The binder in this study covers two neighbouring patches on a CPCC family cysteine-rich protein from Chitinophaga. One is helical and offers threonine, isoleucine and tyrosine side chains. The other is built from loops, where hydrophobic and aromatic residues lie among several glutamates. The starting design is a 93-residue minibinder that meets this surface with three helices.

Target sequence: MKTRIPREDAEELLARQRLAQLSAAERKAIATTIGLADESNITEELDAVHYLRSQLLAVTNEYIEQKLSQHQQQPIEIDGAPLLYEPCCCCGYRTISRREQLEICPVCFWEDDGSCEPERFSEENAMTLDEGMRNFKEWGVFDLKYKVNVTEEPEQYLRK

Starting binder sequence: MREELRRRVKRLLEFLREAAERGLPLPDVYARIVAYLQRFFANQDVSEEEKEEARQLALEHVRLYRRYLRTGDEAARREVEEIERRLEEILER

Co-folded model of the target and the binder:
């Protein structure tokens, strides 16, 4: 028997599961950094959930269903769709919410400078797009020094 | 190299002002700040305490600049300028 839930509820459930898996120090670091100086009545927990949920907006239903089904030991089916982001010029995964807004792709770590011209040198990334693409194909990241910063699960995002 | 760092810091500060102007939710802004600052920290000898300070200052910049835009609070504007200088000190090393 499958449990059907709206996309927004699925995002929140997975965000809360991730929050529960963090250490007390990690949870405090998130909450201290993002929410507590504001005079709004936002609670520490709600700020942390909102932060973790924001990382899921473009993530596929299939990935979220998998993570939720594993944890809840029953099949989950999501009603709705992820937000459709733009493809990263370097890796092709749909990770960029808006072009040329300093966004950094979580799959390959390329900084979006608004151009997908292969031979153009990107000052922000200190190489041509072609070079970044070859590096991603070889290493899973556009530059090895950022290898620890990229997701180990790029399949969570749509591709082209 | 030092000129490139200054340019990148200037772009970060521009993003912080834009985030305040657009009224973006602070958790979403923080996610962007964390990702962008990681590019500085990968190339810099910055302590964990200074990394945390930079993240907190960047978020406080957005809060204070938003307050300035909403109310004209000149004290908030001056605090934003002090934050910008401290971020430059941390990130342009």
């Amino acid at each position: 028997m499958k449990t059907r839930i709206p996309r927004e509820d699925a995002e929140e459930l997975l965000a809360r599961q991730r929050l529960a898996q963090l250490s007390a120090a990690e949870r405090k670091a998130i909450a201290t950094t993002i929410g507590l100086a504001d005079e709004s009545n936002i609670t520490e927990e709600l700020d942390a959930v909102h932060y973790l949920r924001s990382q899921l907006l473009a993530v596929t239903n299939e990935y979220i269903e998998q993570k939720l089904s594993q944890h809840q030991q029953q099949p989950i089916e999501i009603d709705g769709a992820p937000l459709l982001y733009e493809p990263c010029c370097c890796c092709g995964y749909r990770t960029i919410s808006r072009r040329e807004q300093l966004e950094i792709c979580p799959v390959c770590f390329w900084e979006d400078d608004g151009s997908c011209e292969p031979e153009r040198f990107s000052e922000e990334n200190a190489m041509t797009l072609d070079e970044g693409m070859r590096n991603f194909k070889e290493w899973g990241v556009f530059d090895l020094k950022y290898k620890v910063n990229v997701t180990e699960e790029p399949e969570q995002y749509l591709r082209k | 190299m030092r000129e490139e760092l200054r340019r990148r810091v200037k772009r970060l500060l521009e993003f912080l002002r834009e985030a305040a102007e657009r009224g973006l939710p602070l958790p979403d802004v923080y996610a962007r700040i964390v990702a962008y600052l990681q590019r500085f920290f990968a190339n810099q000898d910055v302590s964990e305490e200074e990394k945390e300070e930079a993240r907190q200052l960047a978020l406080e910049h957005v809060r204070l600049y938003r307050r300035y835009l909403r109310t004209g609070d000149e004290a908030a504007r001056r605090e934003v300028e002090e934050i910008e200088r401290r971020l430059e000190e941390i990130l342009e090393r």

All structures here are computed, and every change in binding is a prediction of interface quality rather than a measurement. Each round mutates the reference, meaning the best design so far, and is judged against it. Mutations always refer to the binder.

## Round 1: R11Q+F15E

With R11Q+F15E, the design is expected to be a much weaker binder. In the reference, Arg11 and Phe15 of the first helix both lie against the target's Leu102, and Arg11 forms salt bridges with the target's Glu111 and Glu124. The variant cannot be placed reliably on the target. Removing a positive charge and replacing a hydrophobic ring with an acid plausibly both suit this acidic, partly greasy patch poorly, but their effects cannot be separated.

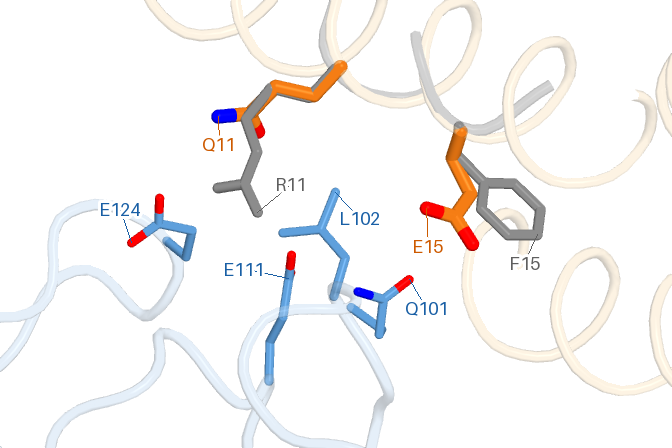
R11Q+F15E near the target's Gln101, Leu102, Glu111 and Glu124, with old side chains in gray, new ones in orange and target residues in blue. The close-ups each come from a single predicted structure, whose polar contacts are dashed; the discussion ignores those that don't recur across predictions.

## Round 2: F15W+Q56R

F15W+Q56R is expected to give a stronger binder, and it becomes the reference. Trp15 keeps the contact that phenylalanine made with the target's Leu102, now with a larger ring. In the third helix, Arg56 only grazes the target's Thr33, as glutamine did. Elsewhere, the binder's Arg7 gains a salt bridge to the target's Glu123. Better cover for the leucine or extra positive charge could help, but neither mutation is tested alone.

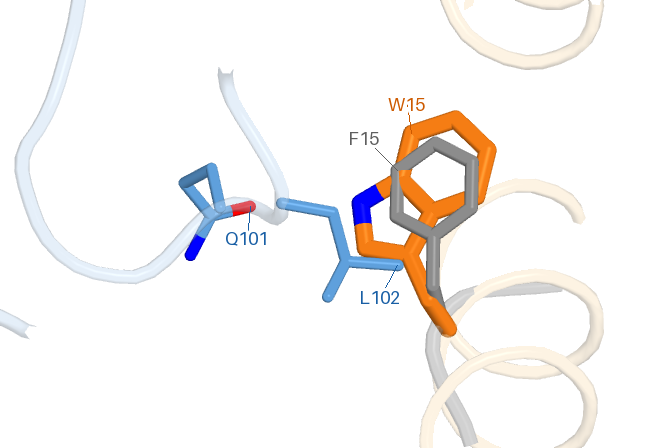
F15W beside the target's Gln101 and Leu102.

## Round 3: N43S

Expected binding is essentially unchanged by N43S, so the reference stays. In this reference, Asn43 of the second helix only brushes the target's Lys145 and Tyr146, and serine keeps a faint contact with the lysine. There seems to be little to lose by shortening this polar side chain.

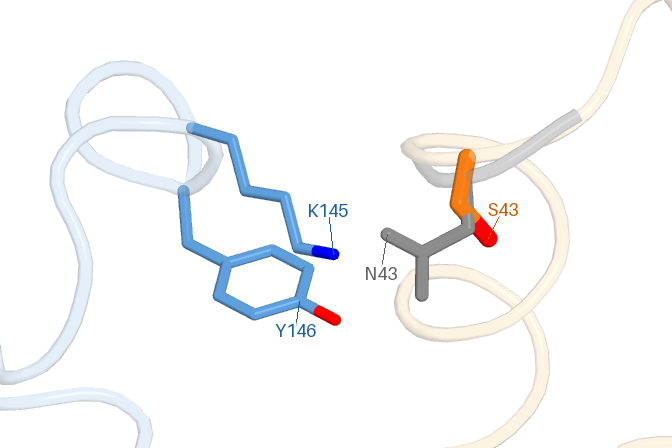
N43S near the target's Lys145 and Tyr146.

## Round 4: Y30N+Y36I

A much weaker binder is expected from Y30N+Y36I, which removes two rings from the second helix. Tyr30 rested against the target's Thr33, Ile34 and Tyr51. Asparagine keeps the first two and hydrogen bonds to the backbone of the target's Thr32 and Thr33, but loses Tyr51. At position 36, tyrosine reached the target's Leu102, Ile104 and Glu111, whereas isoleucine reaches only Leu102. The new hydrogen bonds apparently cannot make up for reduced coverage of both patches.

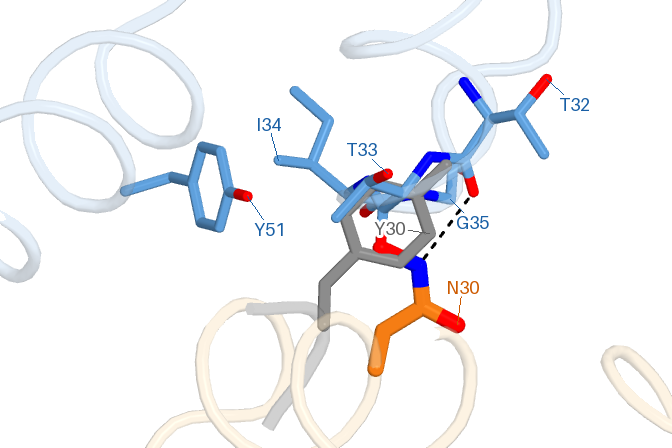
Y30N among the target's Thr32, Thr33, Ile34 and Tyr51.

## Round 5: L26W+N43E

The L26W+N43E variant is expected to be a far weaker binder. Trp26, in the second helix, meets the target's Ala37 just as leucine did. Glu43 turns a marginal contact into a salt bridge with the target's Lys145 and a hydrogen bond to its Tyr146, while the binder's Arg7 loses the target's Glu123. These contacts do not explain so large a drop, and they show that an attractive new salt bridge is no guarantee of improvement.

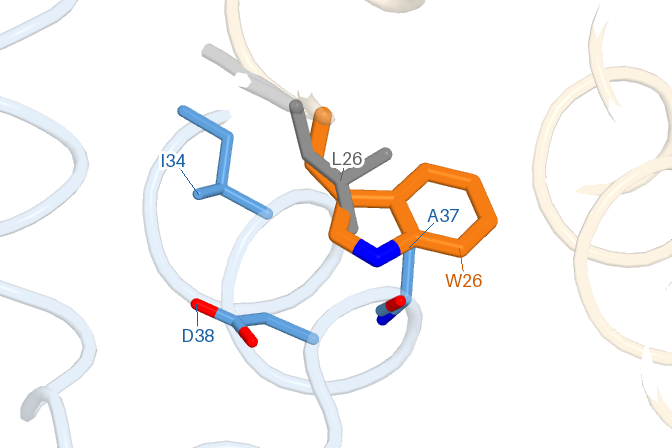
L26W near the target's Ile34, Ala37 and Asp38.

## Round 6: R39Q

R39Q alone is expected to make a much weaker binder. Arg39, in the second helix, lies against the target's Ile104, Phe109, Phe142 and Tyr146. It also forms a salt bridge with the target's Glu111 and hydrogen bonds to Asn125, Tyr146 and the backbone of Phe109 and Glu124. With glutamine, no dependable binding arrangement emerges. Although polar, glutamine is shorter and uncharged, so it probably cannot hold this network together.

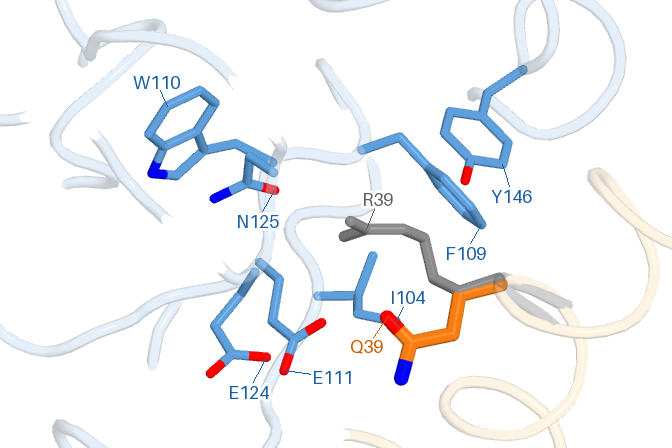
R39Q, with the variant laid onto the earlier design's pose, among the target's Ile104, Phe109, Glu111, Glu124, Asn125 and Tyr146.

## Round 7: R39F

With R39F, the expectation is again a much weaker binder, and its position on the target is uncertain. Phenylalanine might seem a match for the aromatic target residues around Arg39, but it can neither pair with the target's Glu111 nor donate side-chain hydrogen bonds. Hydrophobic bulk appears insufficient in this pocket.

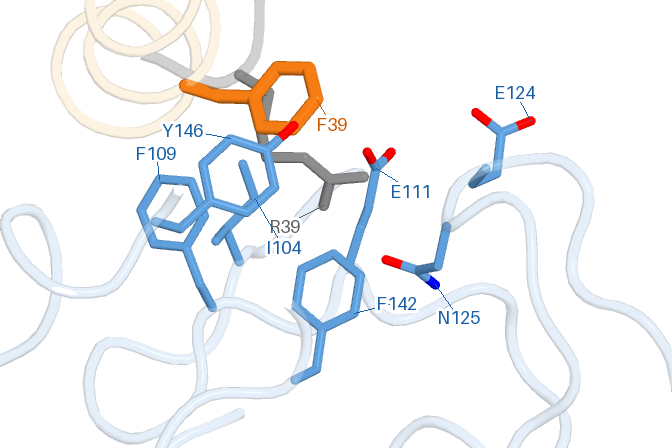
R39F among the target's Ile104, Phe109, Glu111, Phe142 and Tyr146.

## Round 8: Y36F

Y36F is expected to yield a weaker binder. Removing only the hydroxyl leaves the ring against the target's Leu102 but ends its contacts with Ile104 and Glu111. The binder's Arg63 also loses touch with the target's Leu36. Isoleucine at binder position 36 had the same limited reach, which suggests that tyrosine's polar tip lets it span from the leucine to the glutamate.

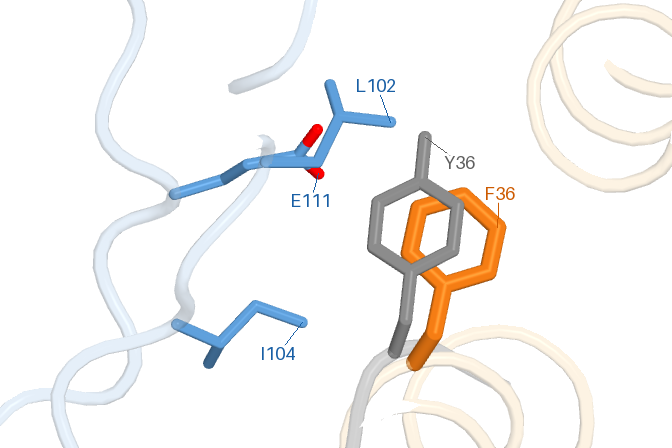
Y36F beside the target's Leu102, Ile104 and Glu111.

## Round 9: R32D

Reversing a charge with R32D is expected to produce a far weaker binder. Arg32, in the second helix, formed a salt bridge with the target's Glu103 and a hydrogen bond to the backbone of its Gln101. Aspartate loses both. It finds a salt bridge with the target's Arg99, but also sits near the negative Glu100. This loop seems to prefer a long, positive side chain that can reach Glu103.

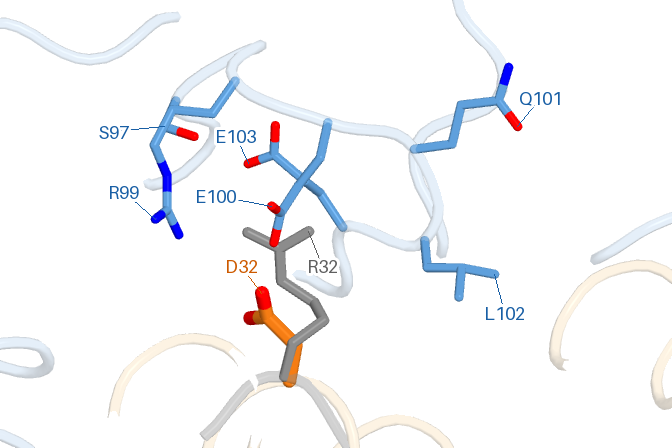
R32D near the target's Arg99, Glu100, Gln101 and Glu103.

## Round 10: Y30A

The design carrying Y30A is expected to be a weaker binder. Alanine still touches the target's Tyr51 but gives up Thr33 and Ile34. Elsewhere, the binder's Leu59 loses the target's Thr33 and Arg7 loses the target's Glu124, although Trp15 gains a hydrogen bond to the backbone of the target's Gln101. A methyl group is probably too small to cover the helical patch.

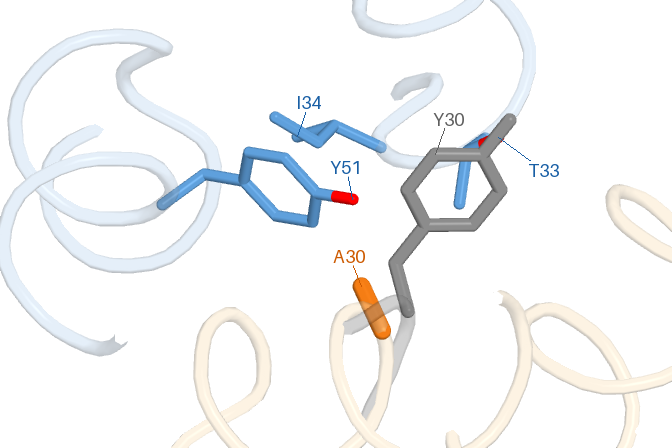
Y30A facing the target's Thr33, Ile34 and Tyr51.

## Round 11: Q38E+R39Y

For Q38E+R39Y, a much weaker binder is expected. In the reference, Gln38 leans on the target's Phe109, next to the pocket that Arg39 fills. The variant has no convincing placement on the target. Tyrosine offers a hydrogen-bonding group but no positive charge, like the glutamine tried at position 39. Losing arginine could account for the result, so the effect of Glu38 remains unknown.

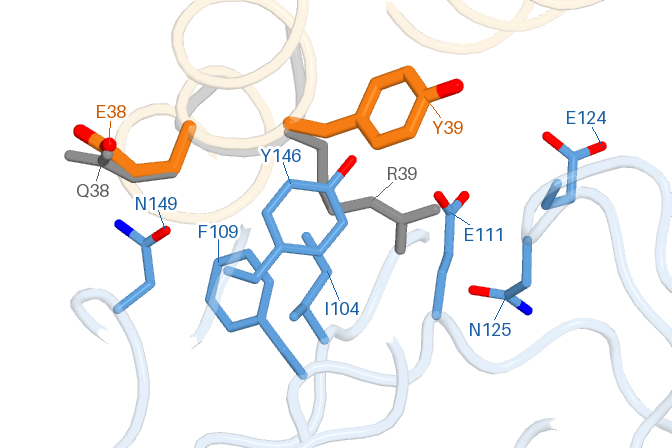
Q38E+R39Y, with the variant laid onto the earlier design's pose, near the target's Ile104, Phe109, Glu111, Asn125 and Tyr146.

## Round 12: L59G

L59G is expected to make a stronger binder and is carried forward as the new reference. Leu59, in the third helix, pressed against the target's Thr33 and Ile34, while glycine merely skims Thr33. The binder's Val34 now meets the target's Thr33 and Tyr51, and its Glu52 forms a salt bridge with the target's Lys28. A few contacts disappear, including that between the binder's Pro27 and the target's Tyr51. Removing the side chain may let the helices settle more favorably, even though glycine usually destabilizes a helix.

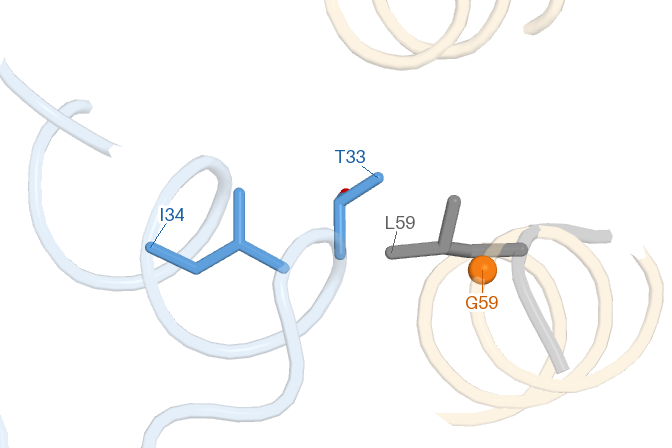
L59G beside the target's Thr33 and Ile34.

## Round 13: A35F

A35F leaves the expected binding about level, and it is not kept. Ala35, in the second helix, was just within reach of the target's Ile104 and Phe109. Phenylalanine makes fuller contact with both and adds the target's Pro106. There is evidently room for a ring here, but the extra hydrophobic contact brings no clear predicted benefit.

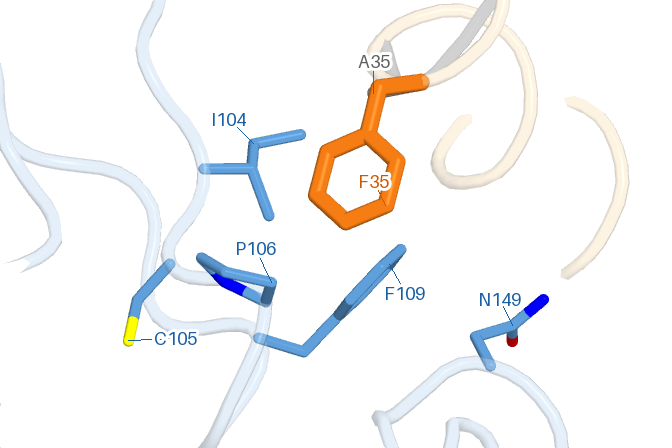
A35F against the target's Ile104, Pro106 and Phe109.

## Round 14: Y30F

A weaker binder is expected with Y30F. Phenylalanine retains tyrosine's contacts with the target's Thr33, Ile34 and Tyr51, so the ring's own contacts do not explain the decline. Elsewhere, the binder's Arg63 loses a hydrogen bond to the backbone of the target's Thr33. The hydroxyl may help position this part of the interface. Together with the alanine result, this suggests that the whole tyrosine is useful.

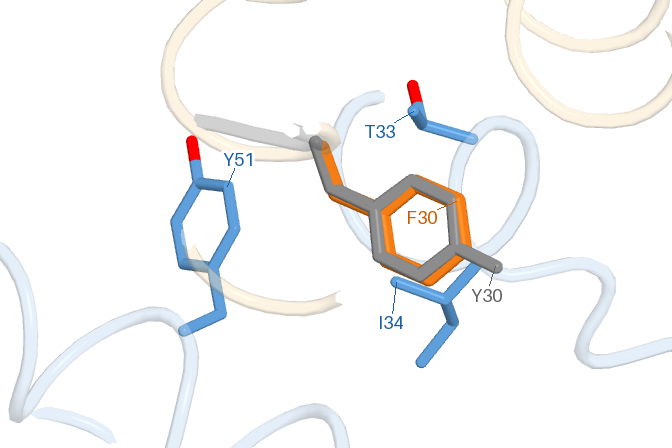
Y30F against the target's Thr33, Ile34 and Tyr51.

## Round 15: R7Q+R22K

The R7Q+R22K variant is expected to bind about as well as the reference, which stays in place. In the first helix, Arg7 had salt bridges to the target's Glu123 and Glu124, while Arg22 sat near the target's similarly charged Arg98. Neither replacement keeps a consistent contact with the target. The salt bridges may be worth little, or their loss may be offset by relief of the repulsion.

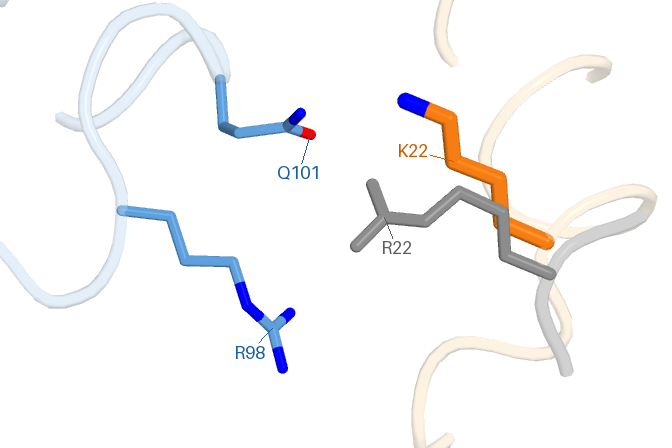
R22K near the target's Arg98 and Gln101.

## Round 16: A42P

With A42P, expected binding hardly moves, and the mutation is not adopted. Proline rests against the target's Tyr146 as alanine did, and the backbone of the binder's Arg39 gains a hydrogen bond to that tyrosine. Proline often disrupts helices, but it may be tolerated here because it lies near the end of the second helix.

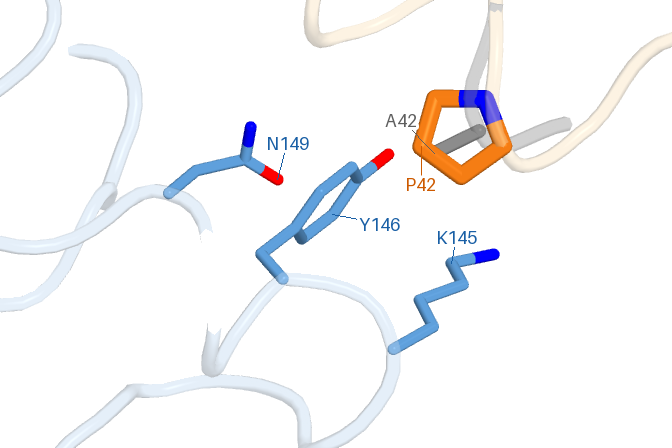
A42P near the target's Lys145, Tyr146 and Asn149.

## Round 17: A35F+E60Q

Combining A35F+E60Q is expected to give a much weaker binder, so the reference is retained. Phe35 meets the target's Ile104 and Pro106 but this time misses Phe109, and the binder's Arg39 loses its hydrogen bond to the backbone of that same phenylalanine. Position 60, in the third helix, has no lasting target contact before or after. Since A35F alone was neutral, the drop points to E60Q or to the combination, perhaps through an indirect disturbance of the Arg39 pocket.

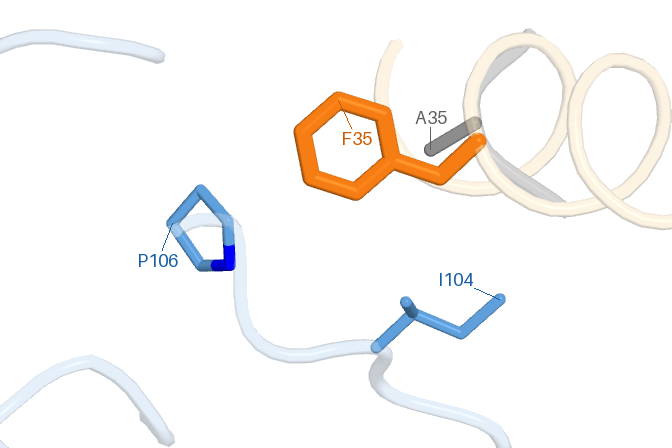
A35F beside the target's Ile104 and Pro106.

## What the target wants

The best design comes from round 12 and carries F15W+Q56R+L59G. It is expected to be a much stronger binder than the starting design, and its interface is predicted with confidence.

Final binder sequence: MREELRRRVKRLLEWLREAAERGLPLPDVYARIVAYLQRFFANQDVSEEEKEEARRLAGEHVRLYRRYLRTGDEAARREVEEIERRLEEILER

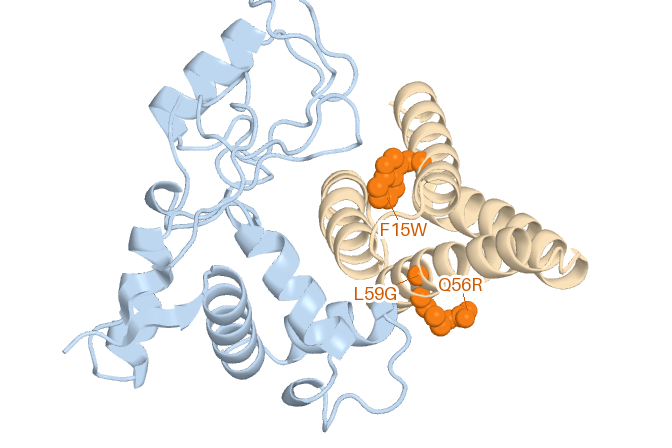
The whole final complex, with the target in pale blue, the binder in pale orange and side chains that differ from the start as orange spheres.

The predictions favor a binder anchored by its second helix. Above all, they favor arginine at position 39, whose long, positive side chain reaches past the target's aromatic residues to Glu111. They also favor arginine at 32, opposite the target's Glu103, and tyrosine at 36, which spans the target's Leu102 and Ile104 and hydrogen bonds to Glu111 in the final model. On the helical patch, they favor tyrosine at binder position 30 and glycine over leucine at 59.

In the first helix, Arg11 and an aromatic residue at 15 cover the target's Leu102, though the evidence for them, as for Arg56, comes only from paired mutations. Binder positions 35, 42 and 43 each tolerate a substitution without predicted gain, as do 7 and 22 together.

The changes to avoid, according to the predictions, are replacing Arg39, putting an acid at 32, and trimming either interface tyrosine, even by its hydroxyl. The binder's Glu60 is also best kept when position 35 is bulky. Added contacts alone are a poor guide, since a new salt bridge or a larger hydrophobic side chain need not improve predicted binding to this target.